The starting design was a 66-residue minibinder that laid two helices against nucleoside 2-deoxyribosyltransferase from the Asgard group. Structures and outcomes were computed, not measured: each ranking reflects how a structure prediction model judged a variant's interface.

Target sequence: MRVDWKTNLEMSEMTLCYLSGPIIHKENRKDNFYQYIVDFLRDEGIDVFAPQFLGPSEPIEIFQRDTQKVRAADFVIAEVSNASHGVGMELMLSIEFGKPLLLFRHAEAQRLSYMVSGASGKALFEYGDLDDITRVLERLNLHNLIIKQCSSCPSDVASTRNNKIHCVQCGADLSE

Starting binder sequence: NKLSLAQQLENEREYIEEAQAQIAAIERDGGSARDARYYPRLKKKLARFQREYAEVLRRYLAENGQ

Structure prediction before any mutation:
């Protein structure tokens, strides 16, 4: 059986996404978003760690596991519509570990905190329905996201494709 | 701050070309279960990019063709 269309090097080391989003309080969860991301990434051949689908564990085990998964991830997707201490901690870890951050906020959500709005290393997307998420993600090379400040918008994330570098948020060419 | 329509067209062309290359690779070498699943999705992805290209092109021509 032929493996996917990835390069030979990528066949031996699968791209990993960490999915961040509220877990504990049902009213803050976006379960349709979580499921959509997992399904989309699986179909794109990207491994995803999605703690929203895991059962209960001891708090120290959760912290150690999730910290290790953020460190191992190639990029992070976070649902930031509702406040969550866990998401906040994972965003800070992602910044410290230099992980590209793709943040998604629902159009009807409350305003973002100043901490989230001011964080470096991120790109922020608003969505109204799940098709908006597809429009963002399918235009990116998710196997090769990098941190690079955009000259035209607040984004700090770029996608590299065919020796060109484009801002993930606005599409601007950031190539040299 | 917003990309020009010409730059948007160039980006959409790049997305189209990559999707076409992926489809061509499967058509040349296909037969795996994974290729059978990805092929319909790639075809739909290509169609979406082509529709977006046509939409951006229409706007470009309206602005430049008066």
């Amino acid at each position: 059986m032929r493996v996917d269309w990835k390069t030979n090097l990528e066949m031996s080391e699968m791209t990993l996404c960490y999915l961040s989003g509220p877990i504990i309080h049902k009213e803050n969860r976006k379960d349709n978003f979580y499921q959509y991301i997992v399904d989309f990434l699986r179909d794109e051949g990207i491994d995803v760690f999605a703690p929203q689908f895991l059962g209960p564990s001891e708090p120290i085990e959760i912290f150690q596991r999730d910290t290790q998964k953020v460190r191992a991830a190639d990029f992070v997707i976070a649902e930031v519509s509702n406040a969550s201490h866990g998401v906040g901690m994972e965003l800070m870890l992602s910044i410290e570990f230099g992980k590209p951050l793709l943040l998604f906020r629902h159009a009807e959500a409350q305003r973002l905190s100043y901490m989230v709005s001011g964080a470096s290393g991120k790109a922020l997307f608003e969505y109204g329905d799940l098709d908006d998420i597809t429009r963002v993600l399918e235009r990116l090379n998710l196997h090769n996201l990098i941190i690079k400040q955009c000259s035209s918008c607040p984004s700090d994330v770029a996608s590299t494709r065919n020796n060109k570098i484009h801002c993930v948020q606005c599409g601007a060419d950031l190539s040299e | 701050n917003k990309l020009s329509l010409a730059q948007q067209l160039e980006n959409e062309r790049e997305y189209i070309e990559e999707a076409q290359a992926q489809i061509a690779a499967i058509e040349r070498d296909g037969g795996s279960a994974r290729d059978a699943r990805y092929y319909p999705r790639l075809k739909k992805k290509l169609a979406r990019f082509q529709r977006e290209y046509a939409e951006v092109l229409r706007r470009y021509l309206a602005e430049n063709g008066q």

The binder's first helix faced basic residues, pairing Glu10 and Glu14 with target Lys164, Glu12 with target Arg139, and Glu18 with target Arg161. Binder Tyr15 also lay against that Arg139, while Leu3, in the binder's opening loop, rested on target Gly171 and Ala172. The second helix faced mostly acidic residues. Its Arg37, Arg41 and Arg48 formed salt bridges with target Asp43, Glu44 and Glu138 respectively, and its Lys45 and Phe49 sat against the same Glu138. Each trial was built on the best design so far, the incumbent, and compared with it.

Trial 1 made the change Tyr38Arg in the second helix, and the design ranked higher. The tyrosine had only grazed target Asp43 and Glu44, whereas the arginine lay against Asp43 and hydrogen-bonded to its backbone. Elsewhere, binder Arg34 and Arg37 gained contact with target Asp43 and Arg42 respectively, and binder Arg48 paired with target Asp131. A flexible, positive hydrogen-bond donor probably suited this acidic patch better than an aromatic ring. Arg38 was carried forward.

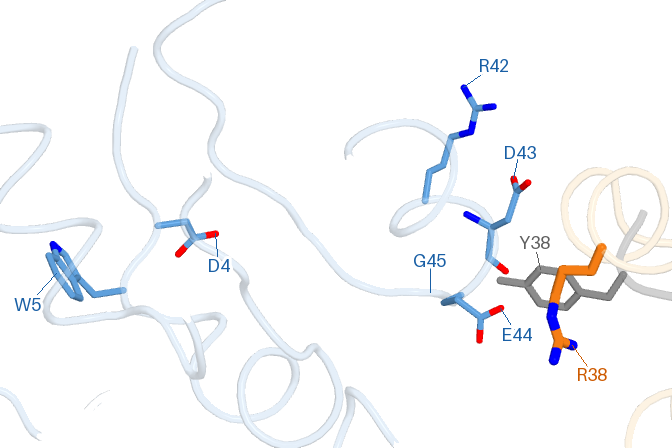
Tyr38Arg, with the old side chain in gray, the new one in orange, and target residues including Arg42, Asp43 and Glu44 in blue. Only one of the repeated predictions is pictured each time, with dashes for its possible hydrogen bonds; a bond that most other predictions lack is treated as absent in the text.

In trial 2, Glu18Leu in the first helix ranked lower than the incumbent. The glutamate had both touched target Arg161 and formed a salt bridge with it. Leucine preserved the touch but could not pair with the charge, which suggests that the salt bridge was the valuable part. Glu18 stayed.

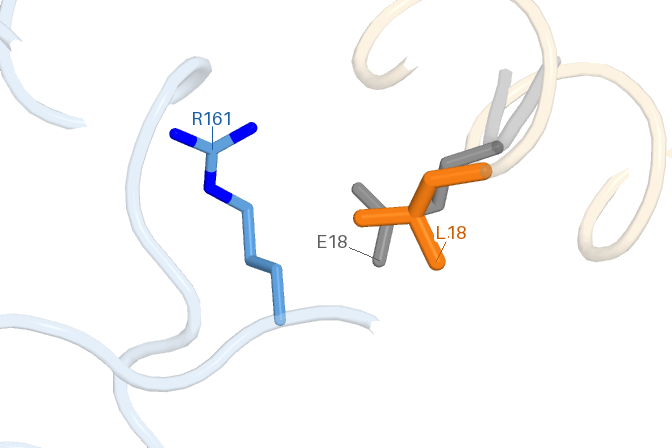
Glu18Leu beside target Arg161.

Trial 3 placed Leu3His in the opening loop, and the variant ranked lower. Leucine had covered target Gly171 and Ala172, but histidine found no stable contact. Such small residues leave a shallow surface, which an aliphatic side chain may cover more readily than a polar ring. Leu3 was retained.

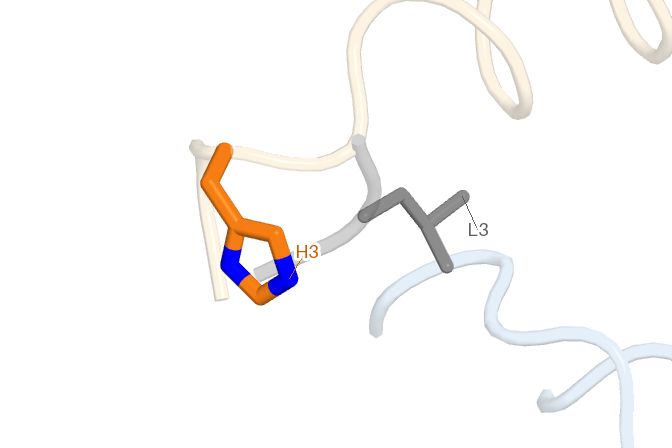
Leu3His, with the old binder laid onto the new pose and no target residue near enough to be drawn.

With Lys45Arg in the second helix, trial 4 ranked higher. Lysine had simply rested against target Glu138. Arginine kept that contact and formed salt bridges with target Glu44 and Glu138. Since both side chains are positive, the gain probably came from geometry: arginine reaches farther and offers hydrogen bonds in several directions. This design became the incumbent.

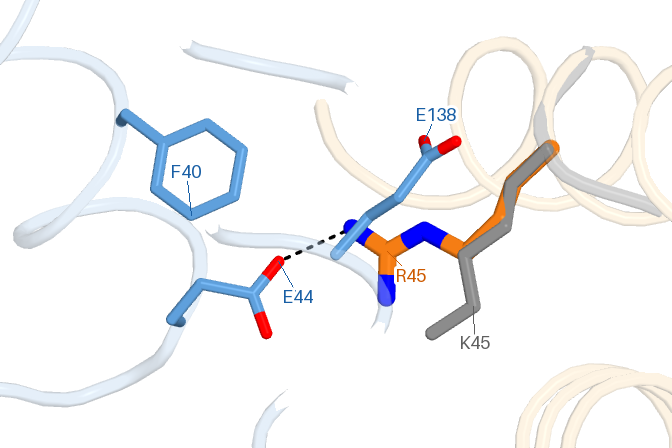
Lys45Arg with target Phe40, Glu44 and Glu138.

Trial 5, Glu14Gln in the first helix, ranked lower. The salt bridge to target Lys164 disappeared, and the glutamine merely brushed target His166. Binder Asn1 also lost its hydrogen bond to the backbone of target Ser152. Glutamine has nearly the shape of glutamate, so the likely cost was giving up a charge pair with little in return. The change was dropped.

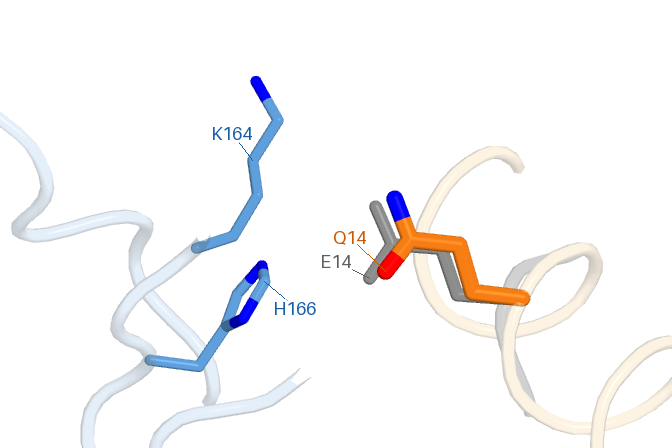
Glu14Gln with target Lys164 and His166.

Trial 6 combined Ile26Val in the first helix with Phe49Glu in the second, and the pair ranked higher. Neither residue at binder position 26 made a lasting target contact. At position 49, phenylalanine had lain across target Glu138 and Arg139, while glutamate formed a salt bridge with Arg139 despite sitting near the like charge of Glu138.

The neighbouring contacts shifted too. Binder Arg38 paired with target Glu44, and binder Arg41 exchanged a salt bridge to target Asp43 for one to Glu138. Binder Arg45 lost its bridge to target Glu44 but hydrogen-bonded to the Glu138 backbone, and binder Asn11 lost a hydrogen bond to target His166. The new charge pair at position 49 is a plausible reason for the gain, although neither change was tested alone. Both were carried forward.

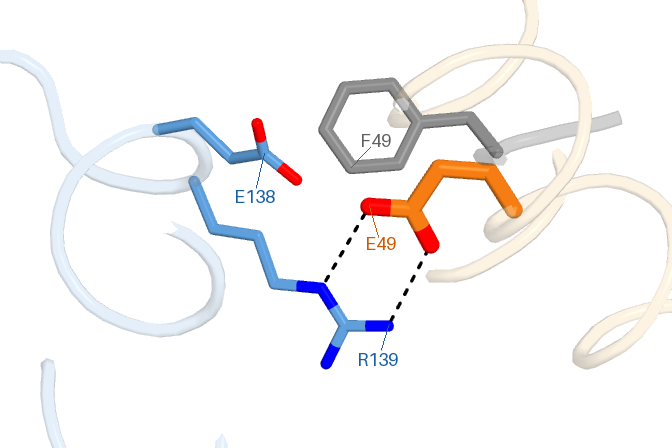
Phe49Glu with target Glu138 and Arg139.

In trial 7, Glu18Tyr ranked far lower. The ring lay against target Asn141 and Arg161, but the salt bridge to Arg161 was gone. On the other helix, binder Arg41 lost its bridge to target Glu138, while binder Arg34 gained contact with target Gly45. Leucine and tyrosine had now both touched the target's Arg161 without matching glutamate, pointing to a need for negative charge here. The incumbent kept Glu18.

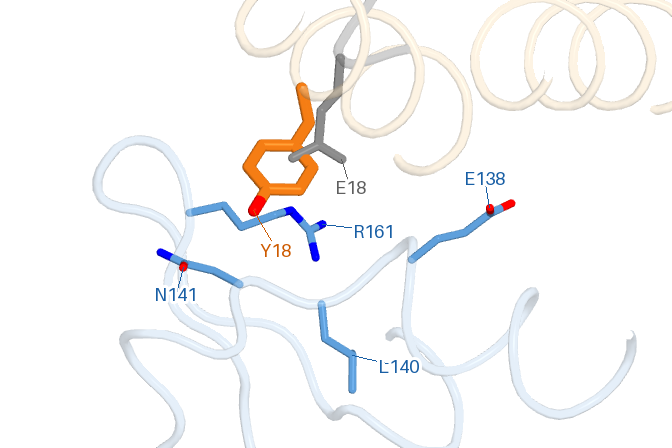
Glu18Tyr with target Glu138, Leu140, Asn141 and Arg161.

Trial 8 introduced Arg45Leu, and the design ranked far lower. Leucine fitted against target Arg135 and Glu138, but its side chain could not supply arginine's hydrogen bond to the Glu138 backbone. Binder Arg48 lost its salt bridges to target Asp131 and Glu138, as did binder Glu14 to target Lys164. New contacts from binder Glu12, Arg41 and Lys44 to target Arg135, Asp43 and Asp131 respectively did not compensate. A purely nonpolar residue seemed poorly suited to the middle of this charged network, and Arg45 remained.

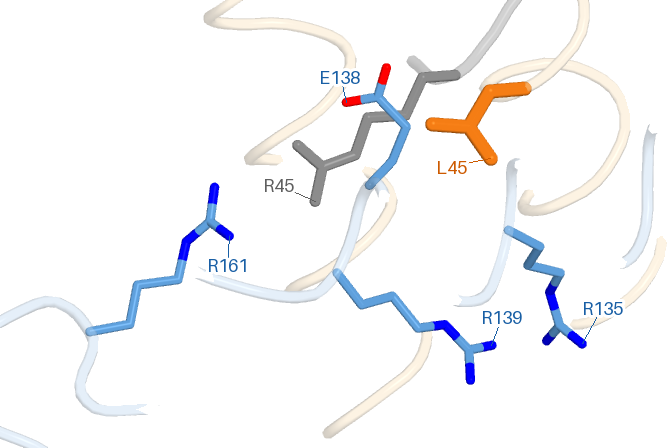
Arg45Leu among target Arg135, Glu138, Arg139 and Arg161.

Glu14Phe, in trial 9, ranked about level with the incumbent. The salt bridge to target Lys164 gave way to ring contacts with both Lys164 and target His166. Compare glutamine, which had lost the same bridge and gained almost nothing: aromatic packing apparently could stand in for the charge pair at this position. With no advantage to the change, Glu14 stayed.

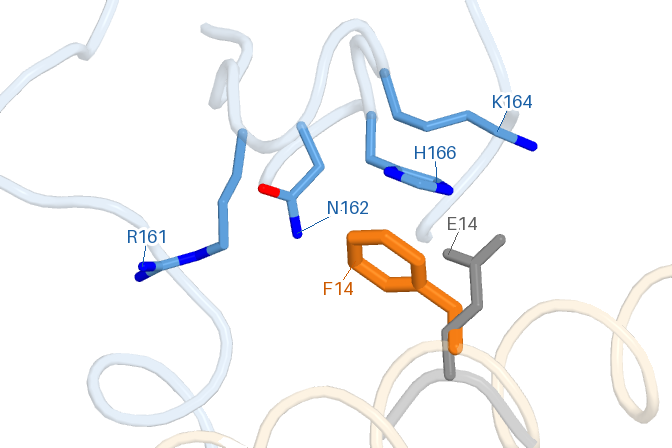
Glu14Phe with target Arg161, Asn162, Lys164 and His166.

Trial 10 paired Arg41Gln with Arg45Ala, both in the second helix, and ranked far lower. In the incumbent, binder Arg41 had lain against target Phe40 and Thr134 while bridging target Glu44 and Glu138, and binder Arg45 had bonded to the Glu138 backbone. The variant could not be placed reliably on the target, so its contacts could not be read. Removing two long, positive side chains probably undermined the hold on the acidic patch, but their shares of the loss were not separable. Neither change was kept.

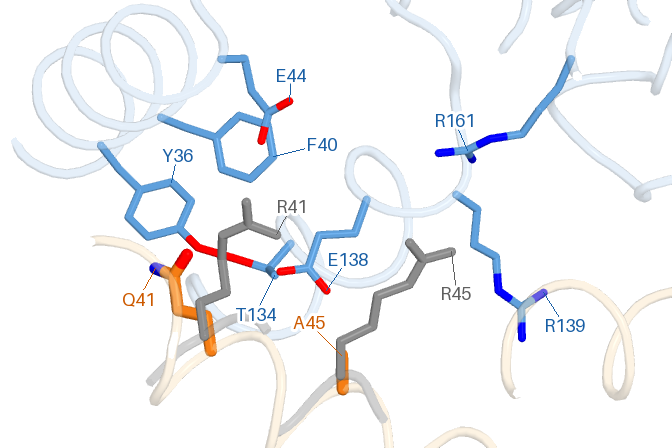
Arg41Gln and Arg45Ala with target residues including Phe40, Glu44, Thr134 and Glu138.

In trial 11, Arg45Gln together with Arg48Glu left the ranking essentially unchanged. Glutamine reproduced arginine's contact with target Glu138, including the backbone hydrogen bond. Binder Arg48 had bridged target Asp131 and Glu138 while pressing against the like-charged target Arg135. Its replacement gave up all of this and sat near the negative Glu138. The contacts do not fully explain why that cost so little, but positive charge was evidently dispensable at these positions in this combination. The incumbent stood.

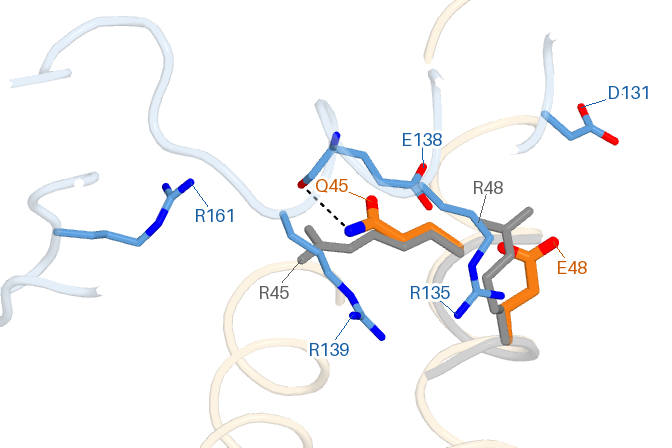
Arg45Gln and Arg48Glu with target residues including Asp131, Arg135 and Glu138.

Trial 12 made Tyr15Phe and Glu49Gln, one in each helix, and the result ranked far lower. Phenylalanine lay against target Arg139 and Arg161 just as tyrosine had. Glutamine lost the salt bridge to target Arg139 and only skimmed target Glu138. Binder Arg38 and Arg41 lost their bridges to target Glu44, which paired with binder Arg45 instead, and target Asp43 gained a bridge to binder Arg41 but lost its packing with binder Arg37. The lost charge at position 49 is the more visible explanation, though the missing tyrosine hydroxyl could also have mattered. Both changes were discarded.

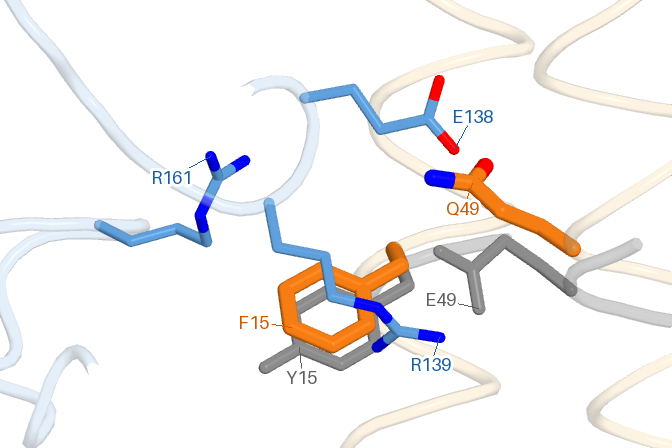
Tyr15Phe and Glu49Gln with target Glu138, Arg139 and Arg161.

The design in trial 13, carrying Glu14Trp and Arg41Asn, ranked lower. Tryptophan traded the salt bridge to target Lys164 for contact with target Arg161, Lys164 and His166. The short asparagine scarcely reached target Asp43 and lost arginine's contacts with target Phe40, Thr134, Glu44 and Glu138, while binder Arg34 came to touch target Gly45. Because a ring had been tolerated at position 14, losing Arg41 was the likelier cause, although tryptophan's extra bulk was never tested alone. The incumbent was unchanged.

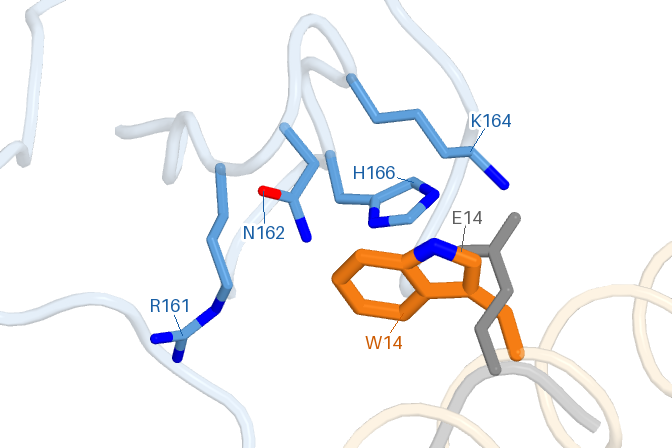
Glu14Trp with target Arg161, Asn162, Lys164 and His166.

Trial 14 joined Tyr15Trp to Arg45His and ranked higher. Where tyrosine had touched target Arg139 and Arg161, tryptophan lay on Arg139 alone. Histidine stayed against target Glu138 without the backbone hydrogen bond. Binder Lys44 gained contact with target Asp131, and binder Arg48 exchanged its bridges to target Asp131 and Glu138 for a bridge to target Asp132 and a hydrogen bond to the Asp131 backbone. A broad indole ring is a good partner for arginine, and a shorter residue at position 45 may have let the second helix settle differently, but the credit could not be divided. Both changes were carried forward.

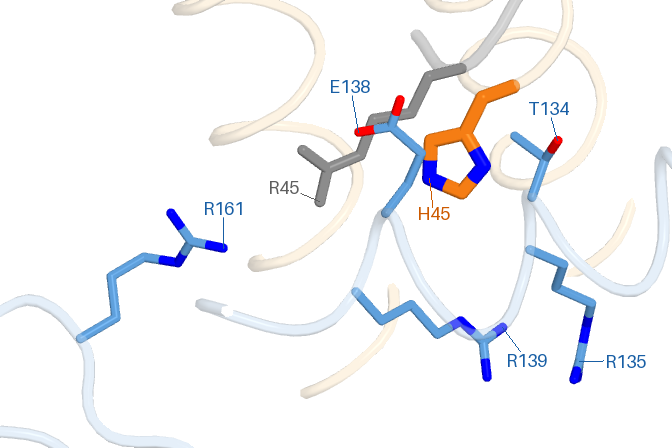
Arg45His with target residues including Thr134, Arg135, Glu138 and Arg139.

In trial 15, Trp15Leu ranked far lower. Leucine still touched target Arg139 and also reached target Arg161, yet binder Glu18 lost its salt bridge to that Arg161. Binder Asn11 moved its hydrogen bond from the backbone of target Gly171 to Arg161, and binder Lys44 lost its packing against target Asp131. Added contacts from binder Arg41 and His45 to target Glu138 did not offset this. The result suggests that position 15 benefited from a large aromatic face, which hydrophobicity alone could not replace. Trp15 was retained.

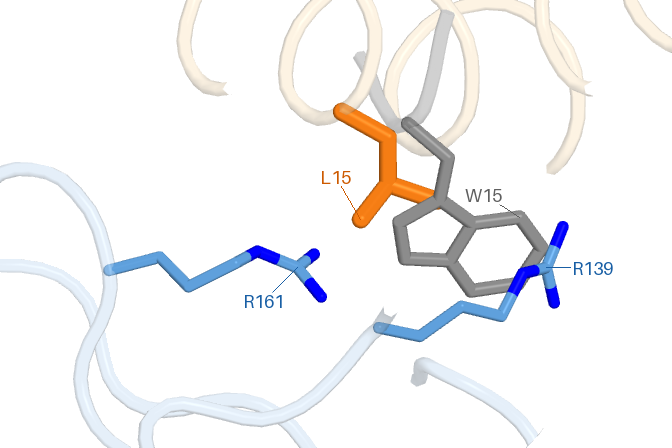
Trp15Leu with target Arg139 and Arg161.

The best design overall was that of trial 14. It ranked far higher than the start and had a confidently predicted interface. Its net changes were Tyr15Trp, Ile26Val, Tyr38Arg, Lys45His (by way of arginine) and Phe49Glu.

Final binder sequence: NKLSLAQQLENEREWIEEAQAQIAAVERDGGSARDARRYPRLKKHLAREQREYAEVLRRYLAENGQ

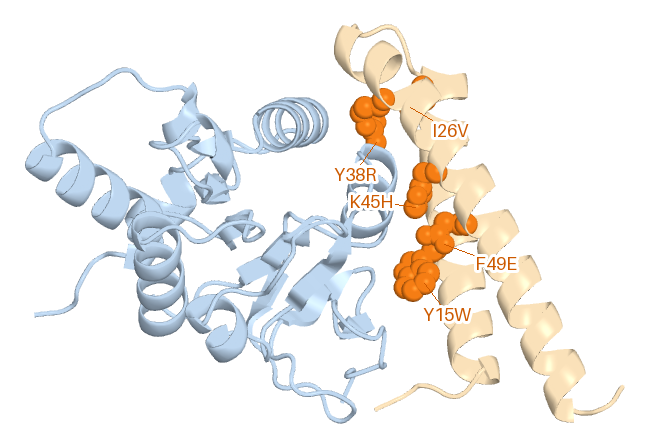
The whole final complex, with the target in pale blue, the binder in pale orange, and side chains that differ from the start as orange spheres.

Against this target, the predictions favored a binder that matched two oppositely charged patches. On the basic patch, they favored glutamate at binder position 18 for target Arg161, and tryptophan at 15 and probably glutamate at 49 for target Arg139. Binder position 14 accepted either glutamate or phenylalanine against target Lys164. On the acidic patch, they favored arginine at binder position 38 and probably 41, facing target Asp43, Glu44 and Glu138, with a polar residue at binder position 45. Arginine served there, as did histidine or glutamine alongside a second change. Leucine at binder position 3 covered the target's loop at Gly171 and Ala172.

The predictions disfavored leucine or tyrosine at binder position 18, leucine at 15 or 45, glutamine at 14 and histidine at 3, along with the paired changes that shortened Arg41 or neutralized Glu49. Several of these replacements still touched the target, so contact alone was a poor guide to predicted binding: the side chain also had to suit the chemistry of its partner.